# Minibinder mutants against a lasso peptide biosynthesis PqqD family chaperone

The target is a lasso peptide biosynthesis PqqD family chaperone from Actinomycetes, possibly a single domain of it.

Target sequence: MPFTLAGHITWTRTEYGMVLLDEAKGAYWNLNPTGVTVLQVLLDSGDLDAAAAALVQEHAVDVGTARADADELLSALRSAGLVLERG

Starting binder sequence: SEEEALKFVALAALFALKFEKNKDKFKSKKIKEKYEKIKKILLKEASEILKEEQEKNNGKSLINKFKIPAEDKDSEEMKKIKKIIKKVLEQ

Structure prediction before any mutation:
């Protein structure tokens, strides 16, 4: 099932990435351009393999590295409460 | 410091968020366009700061967490933002 941004999280694009804001917790996160790619694919499909494929295609990295990077980002996003899995 | 360099980023993001939430409430197209220009200027500078801070840290993390600073109307970052706002509105 796809992921969604938690409802209280807001965001804005910057020239070199994205900033996500949690005003209630008093925190913000920045994503670099690679992180934006992974986030967008995860929100569209919920598929780590698709996110890894996008990284391989866009950044010329091997699939193993790309999958590890995508998995690490998803784990961080979930841990931070930024994304939720749709039930 | 990294925390102080990134204070501007947090304030710029808050401005952009507030603008997006209220953009349909402007009564003047000209004033709305000026605020959109302010947003673009602030986000461009925020991006430069983020790139510089990422380069200092070898740029490996896809995501980094920071604290939103306490509001301080007298901070150098807020004074800089107010100067940008005033300059664009006076155009």
């Amino acid at each position: 099932m796809p992921f969604t941004l938690a409802g209280h999280i807001t965001w804005t694009r910057t020239e070199y990435g994205m900033v996500l804001l949690d005003e209630a917790k008093g925190a913000y996160w920045n994503l670099n351009p690679t992180g934006v790619t992974v986030l967008q694919v995860l929100l569209d499909s919920g598929d780590l393999d698709a996110a890894a494929a996008a990284l391989v295609q866009e950044h010329a990295v091997d699939v193993g590295t790309a999958r590890a990077d995508a998995d690490e980002l998803l784990s961080a996003l979930r841990s931070a409460g930024l994304v939720l899995e749709r039930g | 410091s990294e925390e102080e360099a990134l204070k501007f980023v947090a304030l710029a993001a808050l401005f952009a968020l507030k603008f997006e939430k209220n953009k349909d409430k402007f009564k003047s197209k000209k004033i709305k366009e000026k605020y959109e220009k302010i947003k673009k200027i602030l986000l461009k500078e925020a991006s430069e700061i983020l790139k510089e801070e990422q380069e200092k840290n070898n740029g490996k993390s896809l995501i980094n967490k920071f604290k939103i600073p306490a509001e301080d109307k007298d901070s150098e970052e807020m004074k800089k933002i107010k100067k940008i706002i005033k300059k664009v509105l006076e155009q």

All structures and outcomes here are computed predictions, and none is a laboratory measurement.

## Leu50Ser and Asn64Phe

The predicted binding outlook for Leu50Ser with Asn64Phe is negative relative to the starting binder. In the binder's second helix, Leu50 rests against target Asn30, whereas the smaller serine touches target Tyr16 instead. On the binder's strand, Phe64 keeps the backbone hydrogen bonding to Asn30 and adds side-chain contact with it. The ring may be a poor substitute for the leucine's packing, though either mutation could be responsible.

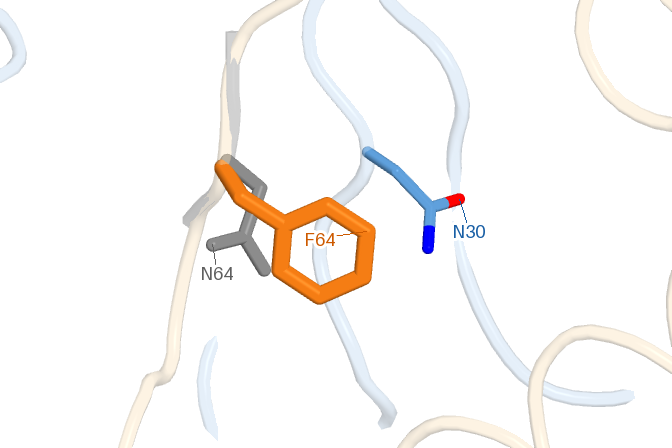
Asn64Phe beside target Asn30, with the old side chain in gray, the new one in orange and target residues in blue. Throughout, dashed lines are the polar contacts of just the one model drawn; the text goes by what most predictions agree on, which may be fewer bonds.

## Ala10Gly and Leu17His

Computed against the starting binder, Ala10Gly with Leu17His is positive for binding. Both sit in the binder's first helix. Ala10 lies against target Tyr28, which glycine only grazes. Leu17 simply touches target Thr10, while histidine hydrogen-bonds to Thr10 and Glu23 and also reaches Leu21. A polar ring plausibly suits this partly polar patch, but its contribution cannot be separated from the glycine's. This mutant becomes the current lead.

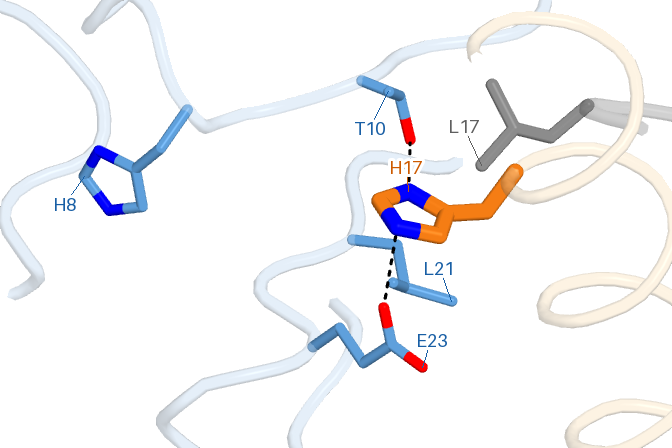
Leu17His with target His8, Thr10, Leu21 and Glu23.

## Lys65Asn

With Lys65Asn, predicted affinity falls below that of the current lead. Lys65, on the binder's strand, lies across target Ala27 and Trp29. Asparagine keeps the Trp29 contact and hydrogen-bonds to the backbone of target Tyr28, but loses Ala27. Lysine's long hydrocarbon stem may cover this surface better than a short amide does. Binder Ser47 also loses its hold on target Thr14.

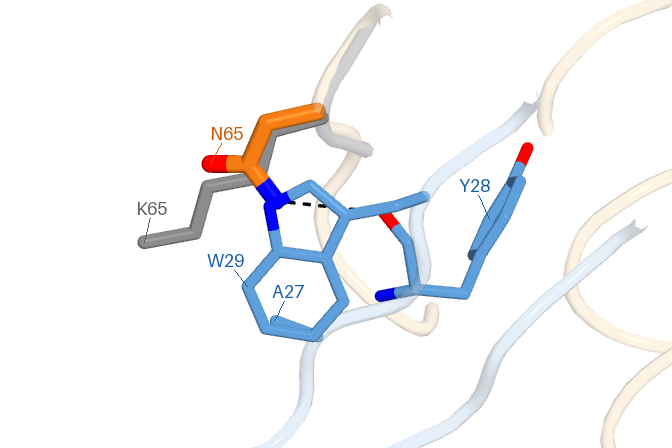
Lys65Asn with target Ala27, Tyr28 and Trp29.

## Val9Ala and Phe15Tyr

The mutant carrying Val9Ala and Phe15Tyr is predicted to bind more tightly than the current lead. In the first helix, Val9 presses on target Tyr28 and alanine merely brushes it. Neither residue at binder position 15 has a lasting target contact.

Nearby, binder Leu6 regains a backbone hydrogen bond to Tyr28, Ala13 meets target Val19, and Lys18 forms a salt bridge with target Glu23, although His17 loses its hydrogen bonds to target Thr10 and Glu23. Less bulk at position 9 may let the helix settle differently, but an indirect effect of the tyrosine is also possible. Both mutations join the current lead.

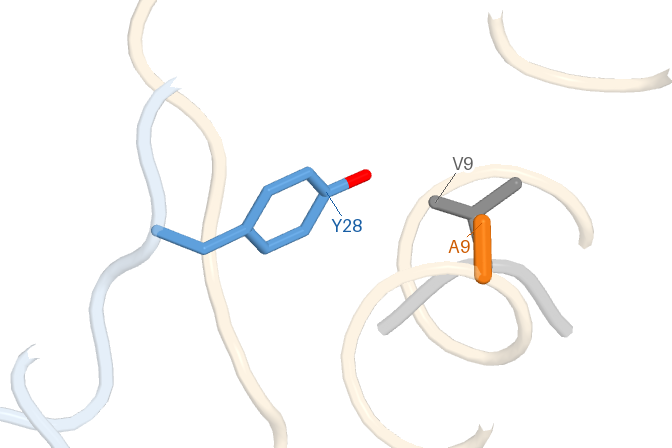
Val9Ala beside target Tyr28.

## Ala9Glu and Leu14Ile

For Ala9Glu with Leu14Ile, the predicted binding outlook is strongly negative. Glu9 hydrogen-bonds to target Thr14 and Asn30 and touches Val19, where alanine only skims target Tyr28. Further along the first helix, Ile14 trades leucine's contact with target Glu23 for Leu21 and Tyr28. The binder loses the Lys18 salt bridge and the packing of Leu50 on target Tyr28 and Asn30. The new hydrogen bonds may not repay these losses or the cost of partly burying a charge.

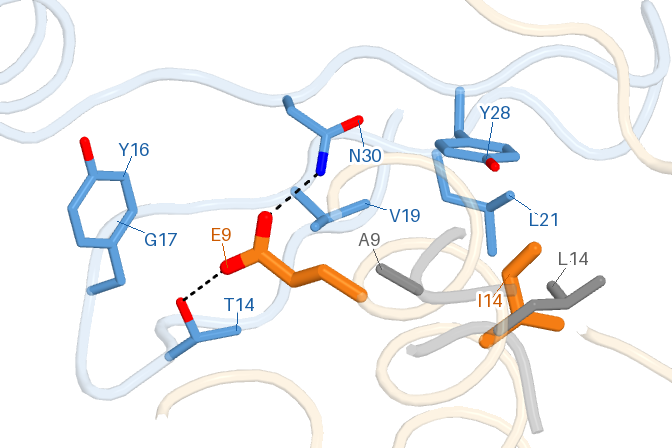
Ala9Glu and Leu14Ile, with the old binder laid onto the new pose, near target Thr14, Tyr16, Gly17, Val19, Leu21, Tyr28 and Asn30.

## Gly10Met

Gly10Met computes as much worse for binding than the current lead. Binder Gly10 sits just at the reach of target Leu21 and Tyr28. Methionine lies against Tyr28 and makes a backbone hydrogen bond to it, but binder Leu6 loses its own bond to that residue, and binder Leu14 and Lys18 both let go of target Glu23. A long side chain here probably pushes the first helix out of its seat.

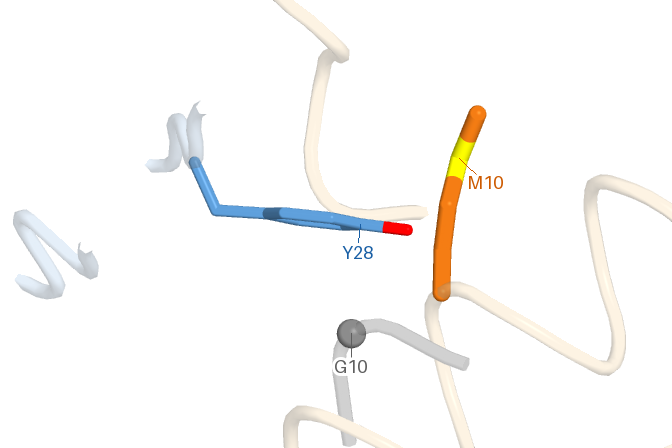
Gly10Met beside target Tyr28.

## Ala13Thr and Leu50Met

Predicted affinity diminishes with Ala13Thr and Leu50Met. In the first helix, Thr13 contacts target Tyr28 in place of alanine's partner, Val19. From the second helix, Met50 keeps leucine's contacts with target Tyr28 and Asn30 and extends to Val19. Meanwhile, binder Leu6 and Ser47 lose their hydrogen bonds to target Tyr28 and Glu15, respectively. Extra bulk between the helices and the target's sheet may disturb the fit, though neither mutation is tested alone.

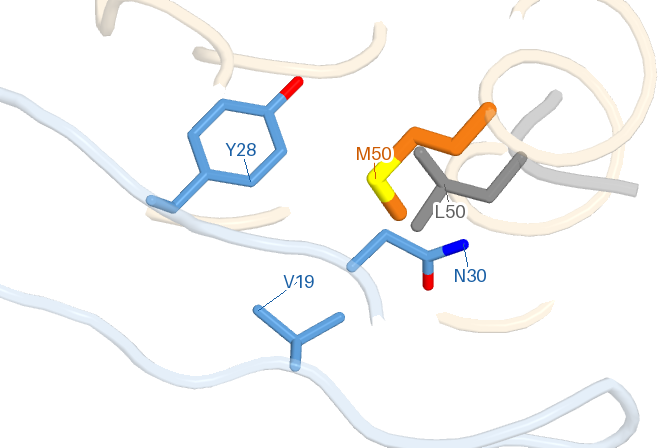
Leu50Met with target Val19, Tyr28 and Asn30.

## Leu14Ile and Lys51Gln

Leu14Ile with Lys51Gln is expected to bind far more loosely than the current lead. Binder Leu14 rests on target Glu23, while isoleucine makes only glancing contact with Leu21. In the second helix, Gln51 touches target Tyr16 just as lysine does. The binder's Ala13 contact with target Val19 and its Lys18 salt bridge both disappear. Both mutants containing Ile14 fare badly, suggesting that branching near the backbone suits this helical site poorly, but each carries another mutation.

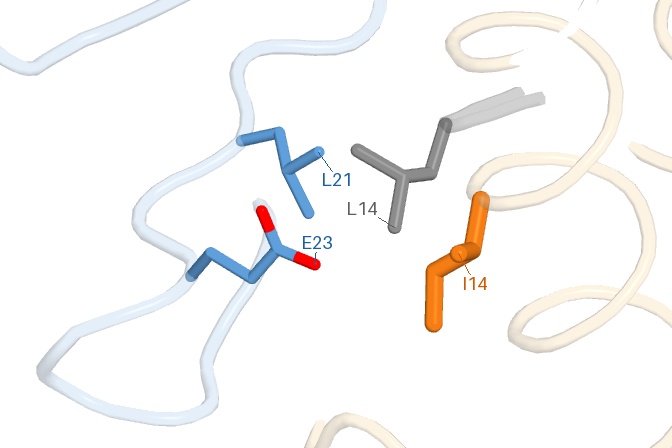
Leu14Ile with target Leu21 and Glu23.

## Leu14Arg

The predicted binding outlook for Leu14Arg is neutral. Arginine keeps leucine's packing against target Glu23 and adds a salt bridge to it, while binder Lys18 loses its bridge to the same glutamate. One charge pair apparently replaces another, which could explain the lack of a net gain. The current lead keeps Leu14.

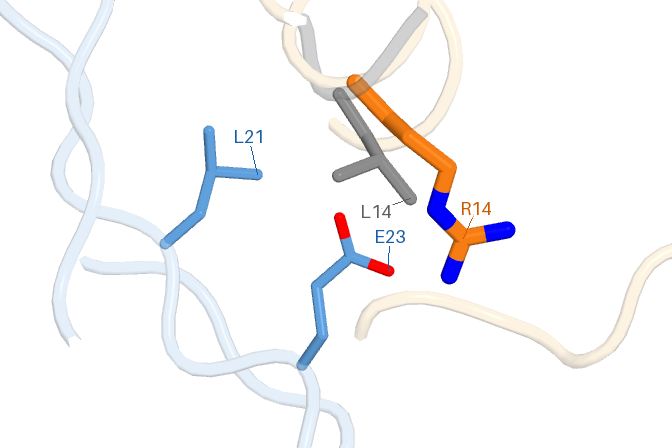
Leu14Arg with target Leu21 and Glu23.

## Glu48Trp

Compared with the current lead, Glu48Trp is computed to be negative for binding. Glu48, in the second helix, has no persistent target contact, whereas tryptophan reaches target Tyr16. However, binder Ser47 loses its hydrogen bond to the backbone of target Glu15, Gln54 leaves target Asn32, and Ala13 leaves target Val19. The large ring may gain its aromatic contact by displacing the helix that carries it.

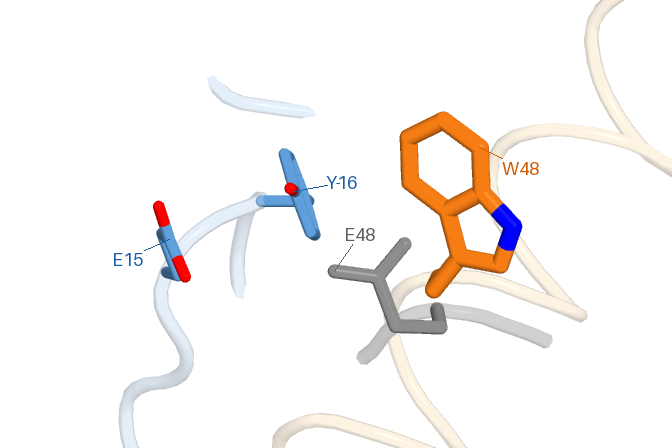
Glu48Trp with target Glu15 and Tyr16.

## Lys65Arg and Ile68Ala

Modelled affinity drops with Lys65Arg and Ile68Ala. On the binder's strand, Arg65 retains the contact with target Trp29 and adds Ala27. In the following loop, Ala68 preserves the backbone hydrogen bonding to target Gly26 but cannot reach Leu21 and Tyr28 as isoleucine does. Uncovering this hydrophobic patch is a plausible cause, although the arginine may contribute.

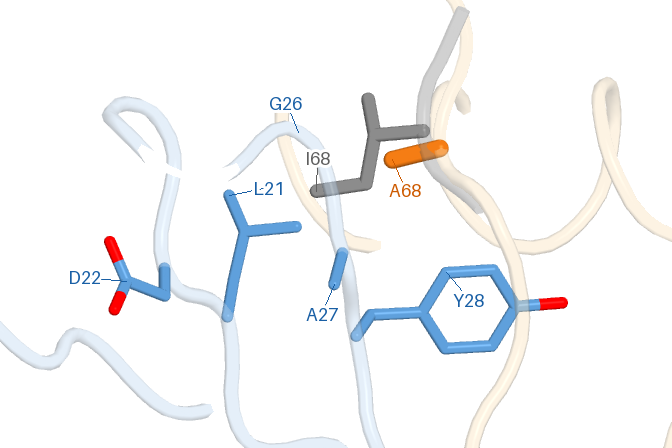
Ile68Ala with target Leu21, Asp22, Gly26, Ala27 and Tyr28.

## Ile68Leu

Ile68Leu is predicted to bind the target more tightly than the current lead. In this binder loop, leucine keeps isoleucine's contacts with target Leu21, Gly26, Ala27 and Tyr28, including the backbone pairing with Gly26, and also reaches Glu23. The two side chains are the same size, so moving the branch outward probably improves the fit. The gain comes despite the loss of binder Lys18's salt bridge, and Leu68 joins the current lead.

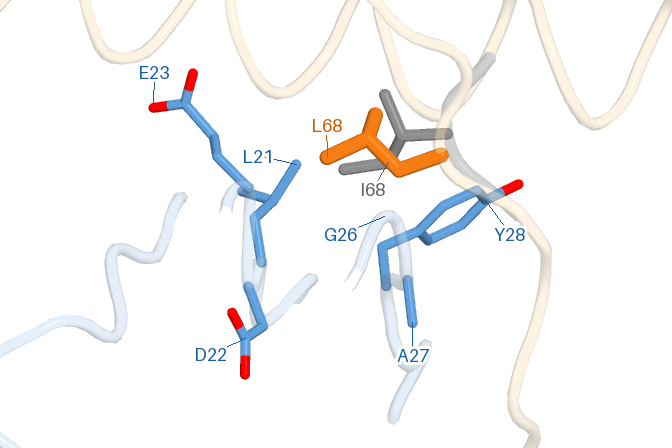
Ile68Leu with target Leu21, Asp22, Glu23, Gly26, Ala27 and Tyr28.

## Gly10Trp and Asn64Phe

Gly10Trp with Asn64Phe has a strongly negative predicted binding outlook. Binder Trp10 presses on target Leu21 and Tyr28, which glycine hardly reaches, while Phe64 simply retains the backbone pairing with target Asn30. In the second helix, Ser47 switches from target Glu15 to Thr14, and Gln54 from target Asn32 to Asn30. Crowding at position 10 would agree with the Gly10Met result, but Phe64 also appears in an earlier weaker mutant and may share the cost.

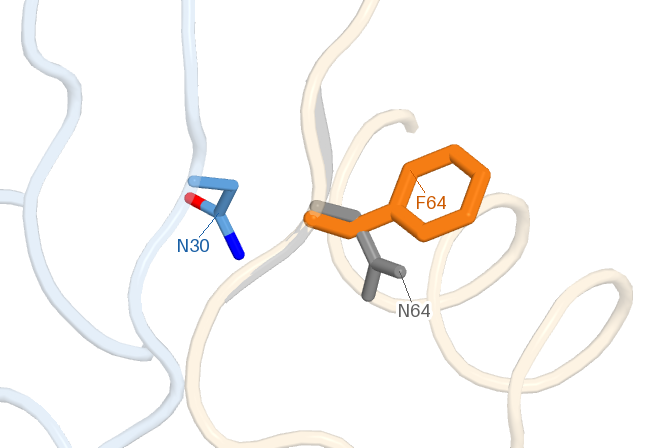
Asn64Phe beside target Asn30.

## Gln54Thr and Lys65Leu

The computed effect of Gln54Thr with Lys65Leu is strongly negative for binding. In the second helix, Thr54 hydrogen-bonds to target Asn30 in place of glutamine's contact with Asn32. On the strand, Leu65 goes beyond lysine's partner, target Trp29, to touch Leu31, Leu73, Ala76 and Leu77. The binder shifts on the target, losing the hydrogen bonds from Leu6 to target Tyr28 and from Ser61 to target Asn32. The added hydrophobic contact may come at the expense of the wider fit, though either mutation could drive the shift.

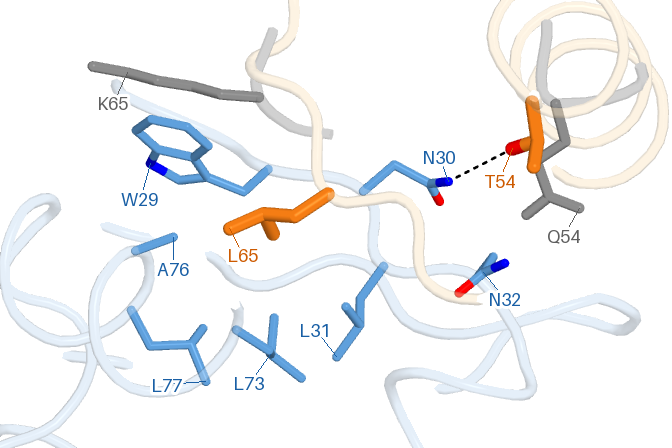
Lys65Leu and Gln54Thr, with the old binder laid onto the new pose, near target Trp29, Asn30, Leu31, Asn32, Leu73, Ala76 and Leu77.

## Ala13Gln

Predicted affinity falls sharply with Ala13Gln. Glutamine keeps alanine's contact with target Val19 and extends to Tyr28, but its neighbors in the first helix lose ground. Binder Leu6 and His17 give up their hydrogen bonds to target Tyr28 and Trp11, respectively, and Leu14 leaves target Leu21. As with threonine, a larger polar side chain seems to fit poorly against this largely hydrophobic surface.

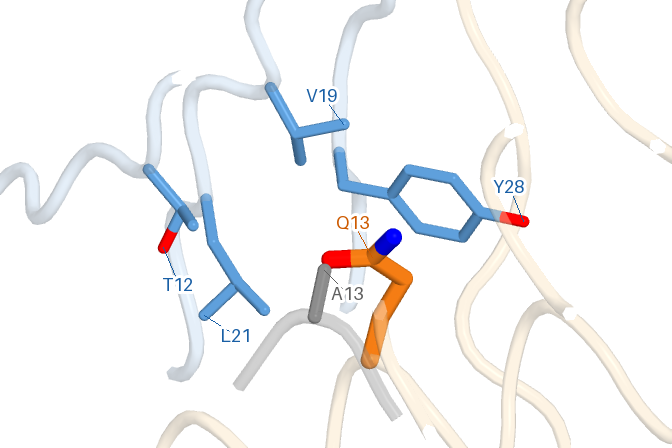
Ala13Gln with target Thr12, Val19, Leu21 and Tyr28.

## Leu14Trp and Leu43Met

Leu14Trp with Leu43Met is predicted to bind more loosely than the current lead. Binder Trp14 hydrogen-bonds to target Glu23 but gives up leucine's contact with Leu21. In the second helix, Met43 keeps the contact with target Thr12 and adds Thr14 and Val19. Binder Leu68 loses Glu23, perhaps because the tryptophan competes for that space, but the contacts do not settle which mutation is responsible.

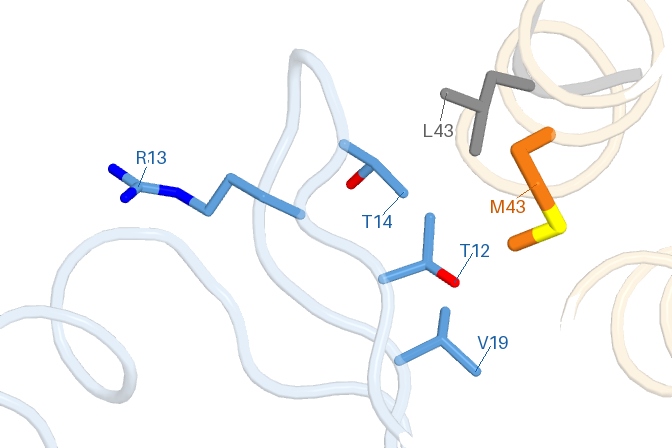
Leu43Met with target Thr12, Arg13, Thr14 and Val19.

## The final design

The best design carries Val9Ala, Ala10Gly, Phe15Tyr, Leu17His and Ile68Leu. It is predicted to bind far better than the starting binder, and its interface is modelled with confidence.

Final sequence: SEEEALKFAGLAALYAHKFEKNKDKFKSKKIKEKYEKIKKILLKEASEILKEEQEKNNGKSLINKFKLPAEDKDSEEMKKIKKIIKKVLEQ

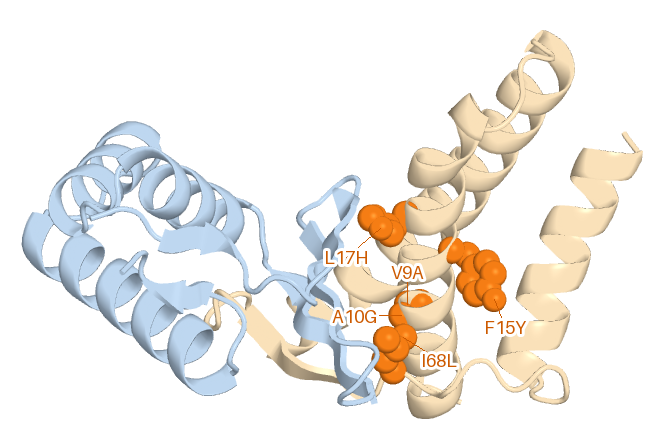
The whole final complex, with the target in pale blue, the binder in pale orange and the side chains that differ from the start as orange spheres.

## What this target wants from a binder

The predictions favor a binder strand that pairs with the edge of the target's sheet. Binder Leu62, Asn64, Phe66 and Leu68 make backbone hydrogen bonds with target Asn32, Asn30, Tyr28 and Gly26, respectively. Hydrophobic side chains flank this pairing: Leu62 and Ile63 reach target Leu73, Phe66 rests on Tyr28, and position 68, where leucine outperforms isoleucine, covers Leu21 and Tyr28. Lysine is preferred at position 65, beside target Trp29.

In the binder's first helix, the favored residues are small at positions 9, 10 and 13, facing target Val19, Leu21 and Tyr28. Position 14 accepts leucine or arginine beside target Glu23, and His17 offers a polar ring near target Thr10 and Trp11. In the second helix, the best design keeps Ser47 bonded to the backbone of target Glu15, with Leu50 on target Tyr28 and Asn30.

The predictions argue against methionine at binder position 10, glutamine at 13, tryptophan at 48 and asparagine at 65. Less firmly, since they appear only alongside other mutations, they disfavor Glu9, Trp10, Ile14, Phe64, Leu65 and Ala68. Added contacts often accompany weaker predicted binding here, so a larger side chain is best avoided wherever it unsettles its neighbors.